# Tuning a minibinder against a Pseudomonadota transposase

An arginine stood out on the surface of this target, a transposase from Pseudomonadota. It sat on a helix between a leucine and a phenylalanine, offering a positive charge beside a hydrophobic patch. Everything said here about structures and binding outcomes comes from computational predictions, with nothing measured.

Target sequence: MTEFTPRLFATDAEIVHLGEGLLACSLAKEEWTHEAHLAACLYLVAERPDVDVDAEIAGLISRFNESVGGVNDDKGGYHDTITRAYVAGVRLFLAQTGETGLVERVNGLLRSRVGRRDWPLGFYSRELLFSVPARRGFVPPDRAPLPLGADESAC

Starting binder, 77 residues: MSDLGLTEEEKIMADMIRERALEVAGETLSDEDVEVILVAYYTELSHMVRNYSEKEKEEILEEAIREQLERKREELQ

Here is the predicted structure of the unmutated complex.
């Protein structure tokens, strides 16, 4: 295909598999695409309110990366600020979407601005995003506030 | 091309991005386009494990370039 098209999902079961597989640390390396990351994040926010995503997402992704032979360090692997920018975007999308079905919401997210790989650039300069502090932990945005107050401490 | 405040590694990638966009689409990229593509490329790598082959990295980069070029095309409509 010569034009870019997001890889969309066909069924709710695919989304459940990705979200539950992340929780169980049972996913294969090849399953963890950009689209899968967003699908799992939306699933946890929308379908697993018993999971404190803000508290747990760093550990879930870091553990997955290590389980498939990846490394989490200052130059690669888990990126806290990027991850939380996407969590904020997922929450914004869910607050605004008219879709009620699980796969429909994920595919809607993937087609939206939030599904773009450059989503964090709306809030962060490249220099800040690529910094070690932004990877190791959450830093406040330097371009625009994250949606729904996500760049502030939980109230 | 003005200074984007790039590291040496990022300058190499930016040059490659500009060359590839010209090769595949005949497009000259603005500094803003290059920045978006760089961020998209590195965001993809942060979602996936580092253990990519060089071919896989090239495919990820080309996808990021095509995504930005498609976005520009939509803006002209």
């Amino acid at each position: 295909m010569t034009e870019f098209t997001p890889r969309l999902f066909a069924t709710d079961a695919e989304i459940v598999h990705l979200g539950e597989g992340l929780l169980a640390c049972s996913l294969a390396k090849e399953e963890w695409t950009h689209e899968a990351h967003l699908a799992a994040c939306l699933y946890l926010v929308a379908e697993r309110p018993d999971v404190d995503v803000d508290a747990e997402i760093a550990g879930l992704i870091s553990r997955f990366n290590e389980s498939v032979g990846g490394v989490n360090d200052d130059k690669g692997g888990y990126h806290d600020t990027i991850t939380r920018a996407y969590v904020a975007g997922v929450r914004l999308f869910l607050a605004q979407t008219g879709e009620t079905g699980l796969v429909e919401r994920v595919n809607g997210l993937l087609r939206s601005r939030v599904g773009r790989r450059d989503w964090p650039l709306g809030f962060y300069s490249r220099e800040l995003l690529f910094s070690v502090p932004a990877r190791r932990g959450f830093v406040p945005p330097d371009r625009a506030p994250l949606p729904l107050g996500a760049d502030e401490s939980a109230c | 091309m003005s200074d984007l405040g790039l590291t040496e590694e990022e300058k190499i990638m930016a040059d490659m991005i500009r060359e590839r966009a010209l090769e595949v689409a005949g497009e000259t990229l603005s500094d803003e386009d290059v920045e978006v593509i760089l961020v998209a490329y590195y965001t993809e790598l942060s979602h996936m494990v580092r253990n990519y082959s060089e071919k896989e990295k090239e495919e990820i980069l080309e996808e990021a370039i095509r995504e930005q070029l498609e976005r520009k095309r939509e803006e002209l409509q």

That arginine, target Arg126, formed salt bridges with binder Glu10 on helix 1 and Glu35 on helix 2. The binder's helix 2 ran past target Leu121, Phe130 and Arg117 toward a pocket lined by His34, His37 and Tyr86. The following loop met the target around Val68, while helix 3 reached target Phe4, Arg116 and Asp118.

All swaps were in the binder. Each round was built on and compared with the working design, meaning the best one so far.

## Round 1: V36L/R71K

V36L/R71K was predicted to make the binder less potent than the starting design. Binder Val36, on helix 2, had rested against target Asp118 and Leu121. Binder Arg71, on helix 3, had lain along target Arg116 and formed a salt bridge with Asp118.

The variant could not be placed reliably on the target and was dropped. Leucine may have crowded the site, or lysine may have been a poor substitute for arginine's broad, flat tip.

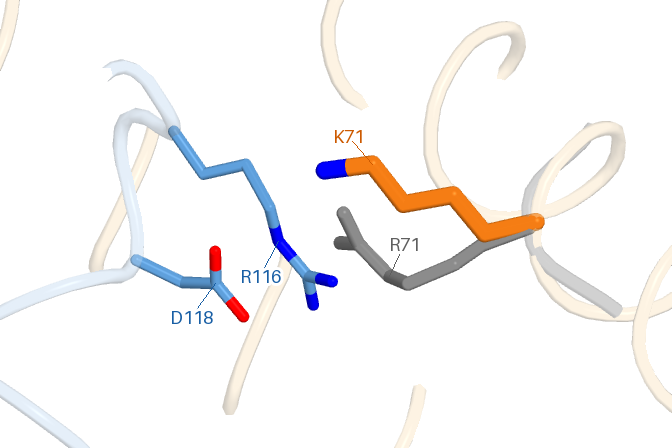
R71K overlaid on the earlier design's pose, with the old side chain gray, the new one orange, and target Arg116 and Asp118 blue. In every panel, a dashed line is a polar contact in that particular model; the text follows the consensus of the predictions, so the two can differ.

## Round 2: V39M/R71Q

The V39M/R71Q complex was modelled as less tight than the working design's. Binder Val39 had nestled among target Leu121, Arg126 and Phe130, where a longer methionine might not fit. Glutamine also removed the charge that binder Arg71 had offered target Asp118. With no dependable binding pose to separate these explanations, both swaps were discarded.

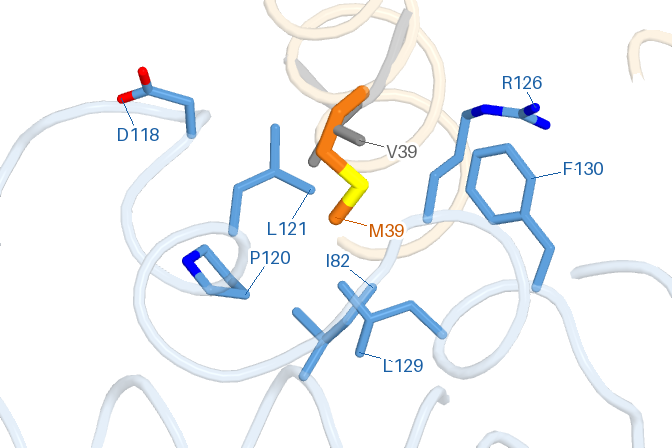
V39M among target residues including Leu121, Arg126 and Phe130.

## Round 3: E10D/E35Y/E63D

The binder carrying E10D/E35Y/E63D underperformed the working design in predicted binding. Binder Glu35 had paired with target Arg126 and Arg143, and Glu10 with Arg126, while binder Glu63 had only brushed target Phe4 and Arg117.

No convincing complex emerged, and nothing was kept. Tyrosine could not replace the salt bridges and aspartate has a shorter reach than glutamate, so poorer charge pairing was a plausible cause.

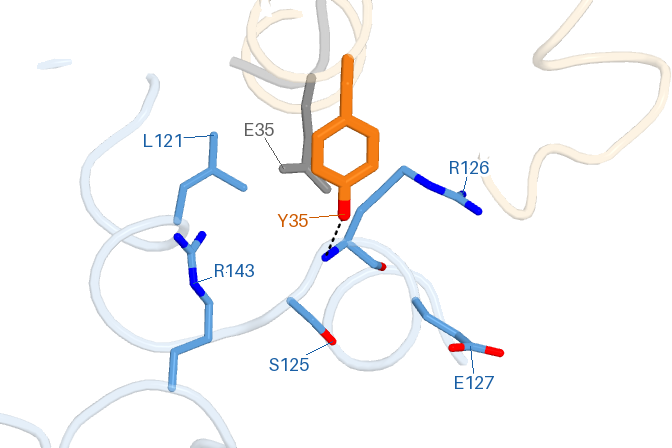
E35Y beside target Leu121, Arg126, Glu127 and Arg143.

## Round 4: L4Y/E10W/E63D

Under L4Y/E10W/E63D, predicted binding was about the same. Binder Trp10 lay against target Arg126 and Phe130, perhaps making up for the lost salt bridge with its broad ring. Binder Tyr4 lost leucine's backbone hydrogen bond to target Arg126 and merely grazed Glu127, and binder Asp63 remained peripheral. Elsewhere, binder Arg50 let go of target Val71 and Asp73.

The acid at binder position 10 thus seemed replaceable in this combination, but the starting design stayed.

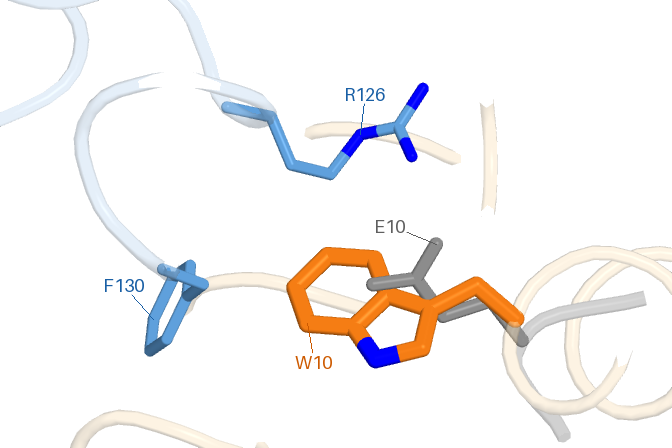
E10W next to target Arg126 and Phe130.

## Round 5: E10L/V39M

E10L/V39M likely disfavored complex formation, according to the prediction. Leucine removed binder Glu10's charge pairing with target Arg126, and methionine again lengthened the side chain facing target Leu121 and Phe130. The variant's placement was uncertain, and it was set aside. Two setbacks involving V39M suggested limited room there, although neither tested it alone.

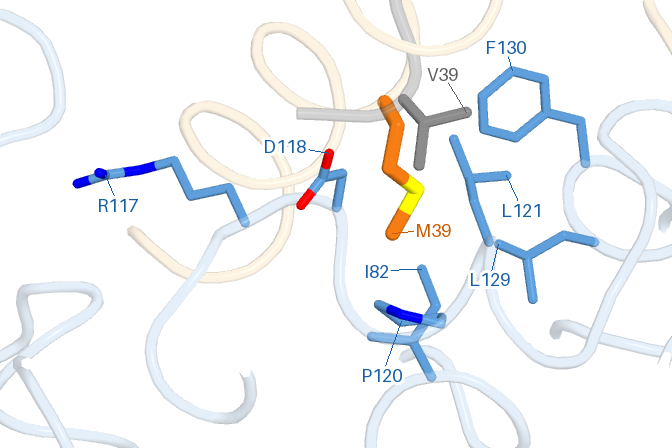
V39M with nearby target residues including Pro120, Leu121, Leu129 and Phe130.

## Round 6: E10M/E35S

Variant E10M/E35S showed a loss in computed affinity. It removed both binder acids that had paired with target Arg126, and serine was probably too short to reproduce Glu35's contacts with target Leu121 and Arg143. The new contacts could not be established, and the working design was unchanged.

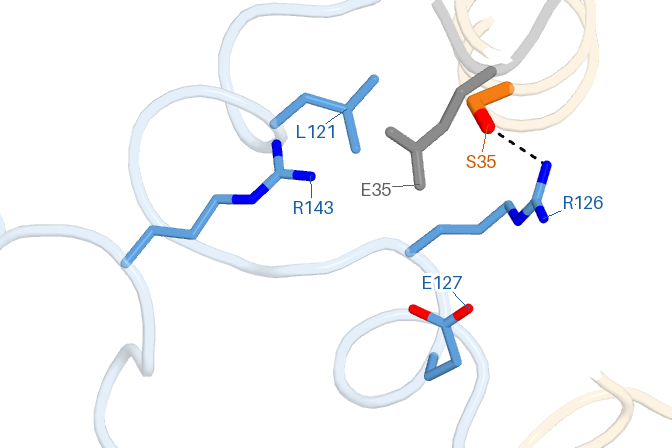
E35S facing target Leu121, Arg126, Glu127 and Arg143.

## Round 7: T7N/V49P

T7N/V49P was predicted to render the binder more potent. Binder loop position 7 had no lasting target contact before or after. In the loop following helix 2, binder Val49 had touched target Lys29, Asn65, Val68 and Gly70, whereas proline kept only Val68. Binder Val39 gained target Asp118 and binder His47 gained target Ile82, while some packing around target Arg126 and Phe130 disappeared.

The contacts alone did not explain the gain, though proline may have stiffened the loop in a useful shape. Both swaps were carried forward.

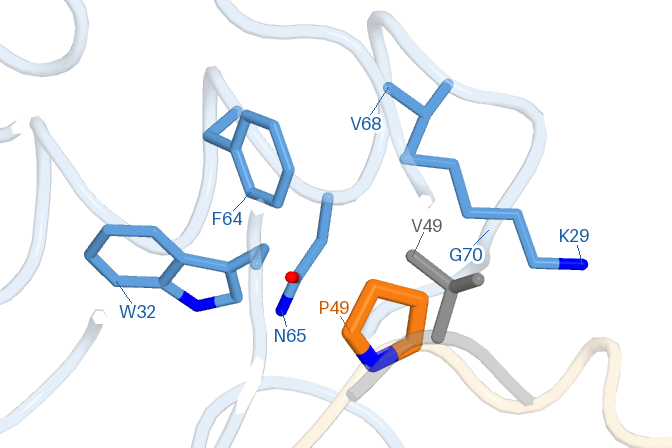
V49P near target Lys29, Asn65, Val68 and Gly70.

## Round 8: R71I/R73G

The R71I/R73G variant was expected to bind less tightly than the working design. Binder Ile71 still leaned on target Arg116 but could not form the salt bridge to Asp118, and binder Glu63 lost its bridge to target Arg117.

Binder position 73 had no persistent target contact, yet glycine there could have loosened helix 3. Lost charge pairing, a weaker helix or both might account for the result, and neither swap was kept.

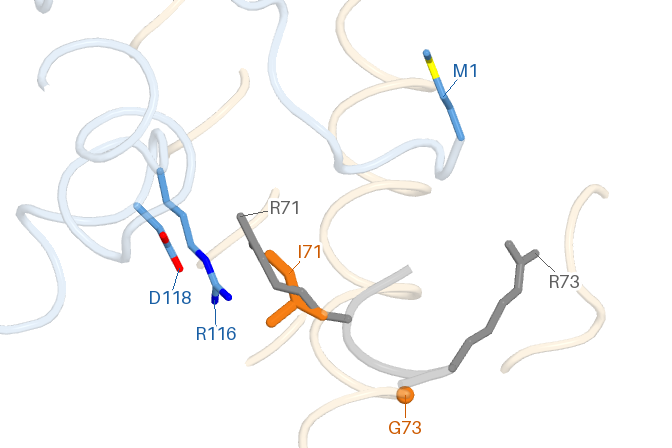
R71I/R73G with target Met1, Arg116 and Asp118.

## Round 9: G5N/A40M/H47F/E70R

With G5N/A40M/H47F/E70R, the binder outperformed the working design in modelled binding. On helix 2, binder Phe47 retained histidine's contacts with target His37 and Ile82 and added Tyr86. Binder Met40 reached target Asp118 as well as Arg117. Binder Asn5 only skimmed the target, and Arg70 touched target Phe4 more lightly than glutamate had.

Fuller packing along helix 2 seemed the likeliest reason, since a phenyl ring suits a pocket of aromatic and aliphatic side chains. No swap was isolated, however, and all four entered the working design.

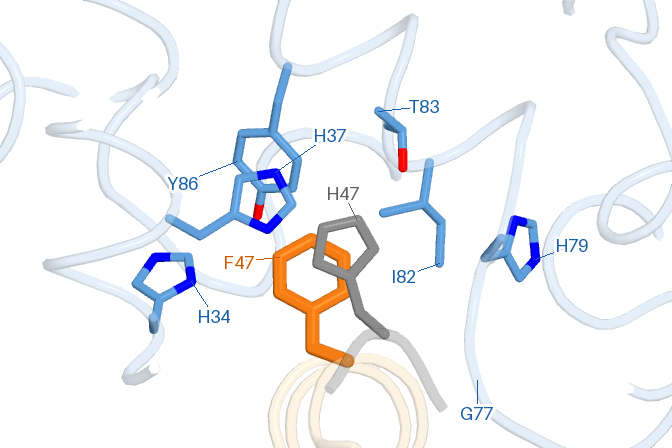
H47F among target His34, His37, Ile82 and Tyr86.

## Round 10: E10K/E35Q

Under E10K/E35Q, computed binding was far worse. The two binder glutamates had supplied the salt bridges to target Arg126 and Arg143. Glutamine kept roughly the shape of one without its charge, while lysine reversed the other, probably introducing repulsion near target Arg126. The variant found no trustworthy pose and was rejected.

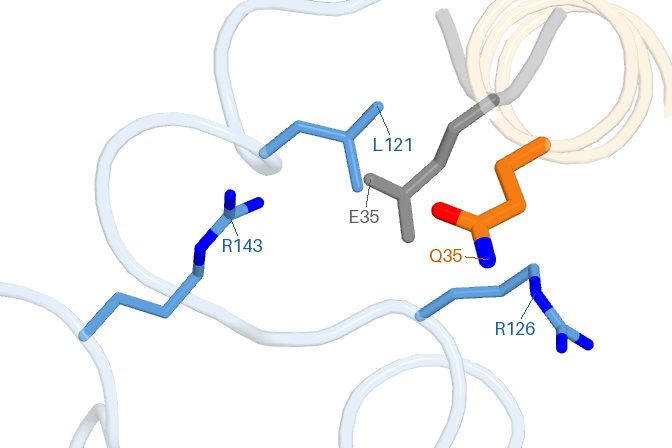
E35Q beside target Leu121, Arg126 and Arg143.

## Round 11: E35F/S46R/P49D

E35F/S46R/P49D was predicted to disfavor complex formation strongly. Phenylalanine eliminated binder Glu35's charge, arginine put a bulky cation where binder Ser46 had hydrogen-bonded to target Arg135, and aspartate replaced the proline resting on hydrophobic target Val68. Any of these could have hurt, and the complex was too uncertain to say which. None was retained.

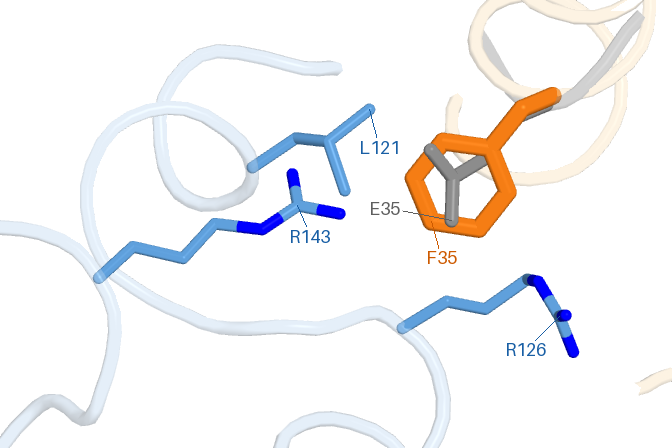
E35F overlaid on the earlier design's pose, with target Leu121, Arg126 and Arg143.

## Round 12: V24L/S46A/R50T

Variant V24L/S46A/R50T brought a gain in predicted affinity. Binder Ala46 traded serine's hydrogen bond to target Arg135 for packing against His79. Binder Arg50 had no stable contact by then, whereas threonine hydrogen-bonded to the backbone of target Val71 and touched Gly76. Binder position 24, on helix 1, stayed out of the interface.

Binder Phe47 also gained target His34 and a backbone hydrogen bond to Trp32, and binder Thr43 met target Tyr86. Smaller side chains may have let this end of helix 2 settle closer. All three swaps were adopted.

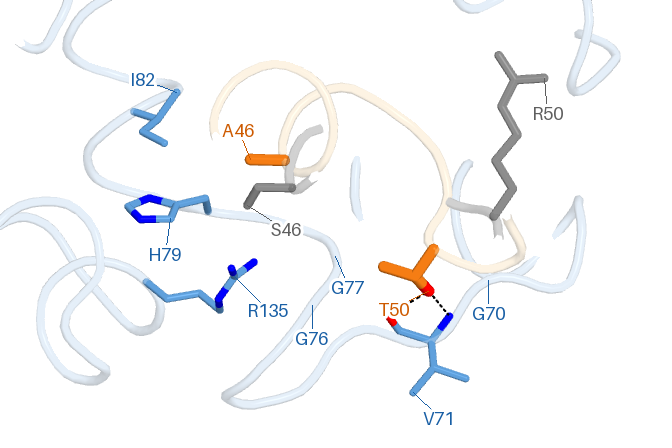
R50T and S46A with target Val71, Gly76, His79 and Arg135.

## Round 13: E44K/E67R/R71Y

E44K/E67R/R71Y was expected to leave the binder far less potent. Binder Glu44 had formed a salt bridge with target Arg117, binder Glu67 had rested on target Phe4, and binder Arg71 had paired with target Asp118.

The swaps removed both charge partners and added positive charge near target Arg116 and Arg117, which suggested an electrostatic mismatch. No reliable arrangement was found, and the working design stood.

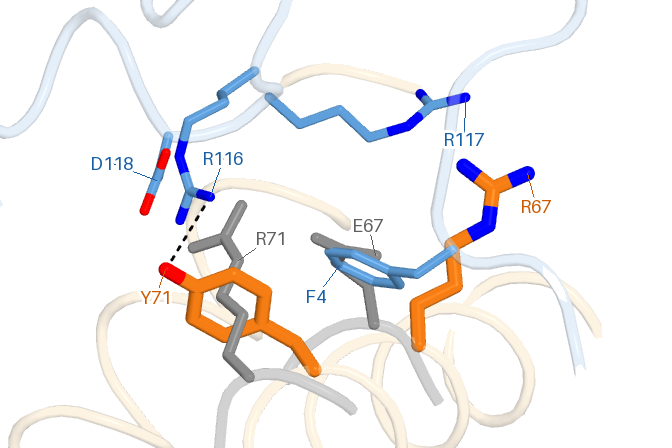
R71Y and E67R near target Phe4, Arg116, Arg117 and Asp118.

## Round 14: E63A

The E63A complex was computed to be tighter than the working design's. On helix 3, binder Glu63 had contacted target Phe4, while alanine touched both Thr2 and Phe4. Binder Met40, Glu44 and Ala64 also closed around that ring, although a few contacts elsewhere were lost.

As a lone swap, E63A could take the credit, and it was kept. A small, helix-friendly side chain may have given the target's N-terminal segment room to lie against the binder.

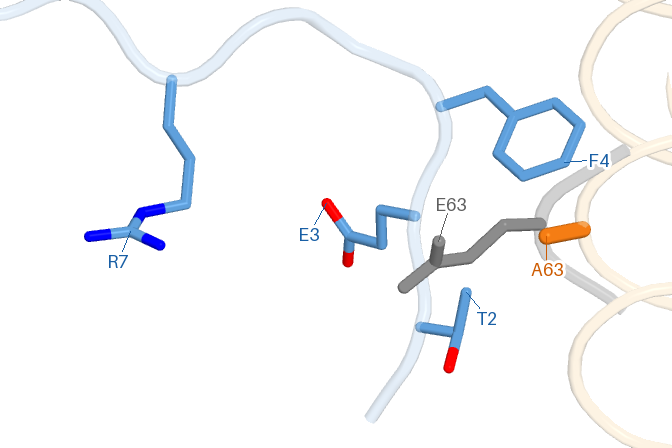
E63A alongside target Thr2, Glu3, Phe4 and Arg7.

## Round 15: T43L/I60T

The binder bearing T43L/I60T fell far short of the working design in predicted binding. Binder Thr43, on helix 2, had packed against target Tyr86 and Arg117 and hydrogen-bonded to the Arg117 backbone. Leucine, lacking a hydroxyl, met target Ile82 and Pro120 instead. Binder Val39 lost target Phe130 and binder Phe47 lost target His34, while binder Met48 picked up target Trp32 and Thr33.

This looked like helix 2 shifting after losing a polar anchor. Binder position 60 hardly met the target in either form, but I60T could have disturbed the fold. Both swaps were dropped.

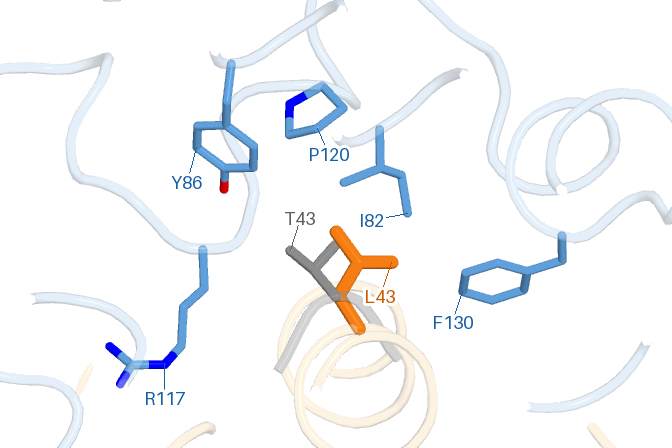
T43L among target Ile82, Tyr86, Arg117, Pro120 and Phe130.

## Round 16: M40A/F47Q/N51K/A63E

Under M40A/F47Q/N51K/A63E, modelled binding was essentially unaffected. Binder Gln47 exchanged the aromatic packing for a hydrogen bond to target His34. Binder Ala40 lost target Asp118, and binder Lys51 lost asparagine's backbone hydrogen bond to target Lys29. Meanwhile, binder Glu63 lay along target Thr2, Glu3 and Phe4 and hydrogen-bonded to the Phe4 backbone.

New polar contacts may have offset the lost packing, so alanine was apparently not the only workable choice at binder position 63. The working design was retained.

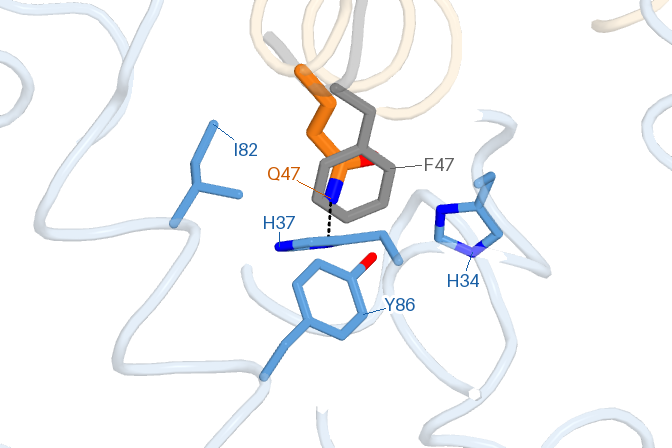
F47Q with target His34, His37, Ile82 and Tyr86.

## Round 17: N51E/Y52P

N51E/Y52P likely favored complex formation, as modelled. Neither new loop residue made a steady target contact, and binder Asn51's backbone hydrogen bond to target Lys29 was lost. The gains came elsewhere: binder Pro49 met target Phe64, while target Arg126 acquired packing from binder Glu10 and a backbone hydrogen bond with binder Asn5.

Direct contacts did not explain the result, which may have reflected a better-shaped loop. Both swaps were kept.

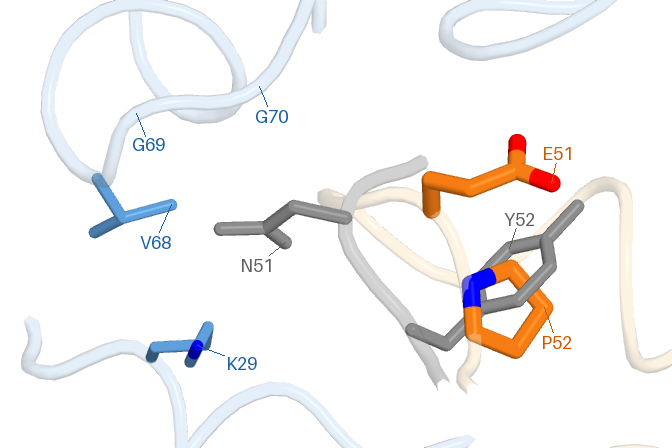
N51E/Y52P near target Lys29, Val68, Gly69 and Gly70.

## The resulting design and what the target wanted

The round 17 design was the best overall, with a confidently modelled interface and far better predicted binding than the start. It carried G5N/T7N/V24L/A40M/S46A/H47F/V49P/R50T/N51E/Y52P/E63A/E70R.

Final sequence: MSDLNLNEEEKIMADMIRERALELAGETLSDEDVEVILVMYYTELAFMPTEPSEKEKEEILEAAIREQLRRKREELQ

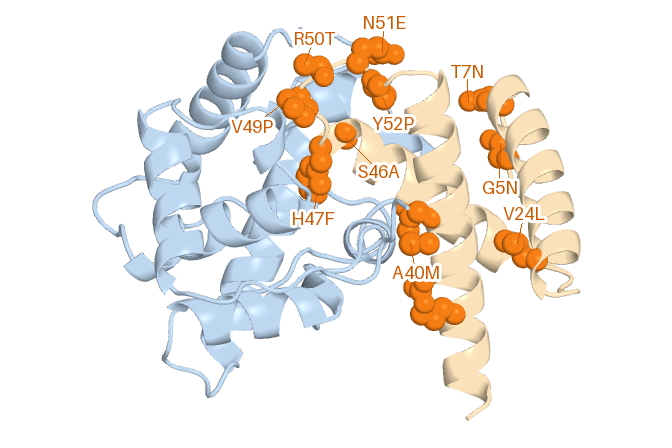
The whole final complex, with the target pale blue, the binder pale orange and side chains that differ from the start as orange spheres.

The predictions favored an interface carried by binder helix 2: compact Val39 against target Leu121 and Phe130, Thr43 bonded to the target Arg117 backbone, and small Ala46 beside target His79. Binder Met40 and Phe47 added hydrophobic packing, although alanine and glutamine served about as well in one combination.

Around that core, they favored complementary charges, with binder Glu35 facing target Arg126 and Arg143, binder Glu44 facing target Arg117, and binder Arg71 facing target Asp118. Binder position 10 suited glutamate, with tryptophan tolerated in one variant. They also favored binder Ala63 beside target Phe4, and a binder loop containing Pro49, Thr50 and Pro52.

The changes to avoid were removing or reversing the charges at binder positions 35, 44 and 71, putting a positive charge at 10, and enlarging the side chains at 36, 39 or 43. Each was tested alongside other swaps, so these cautions remain inferences from the predictions.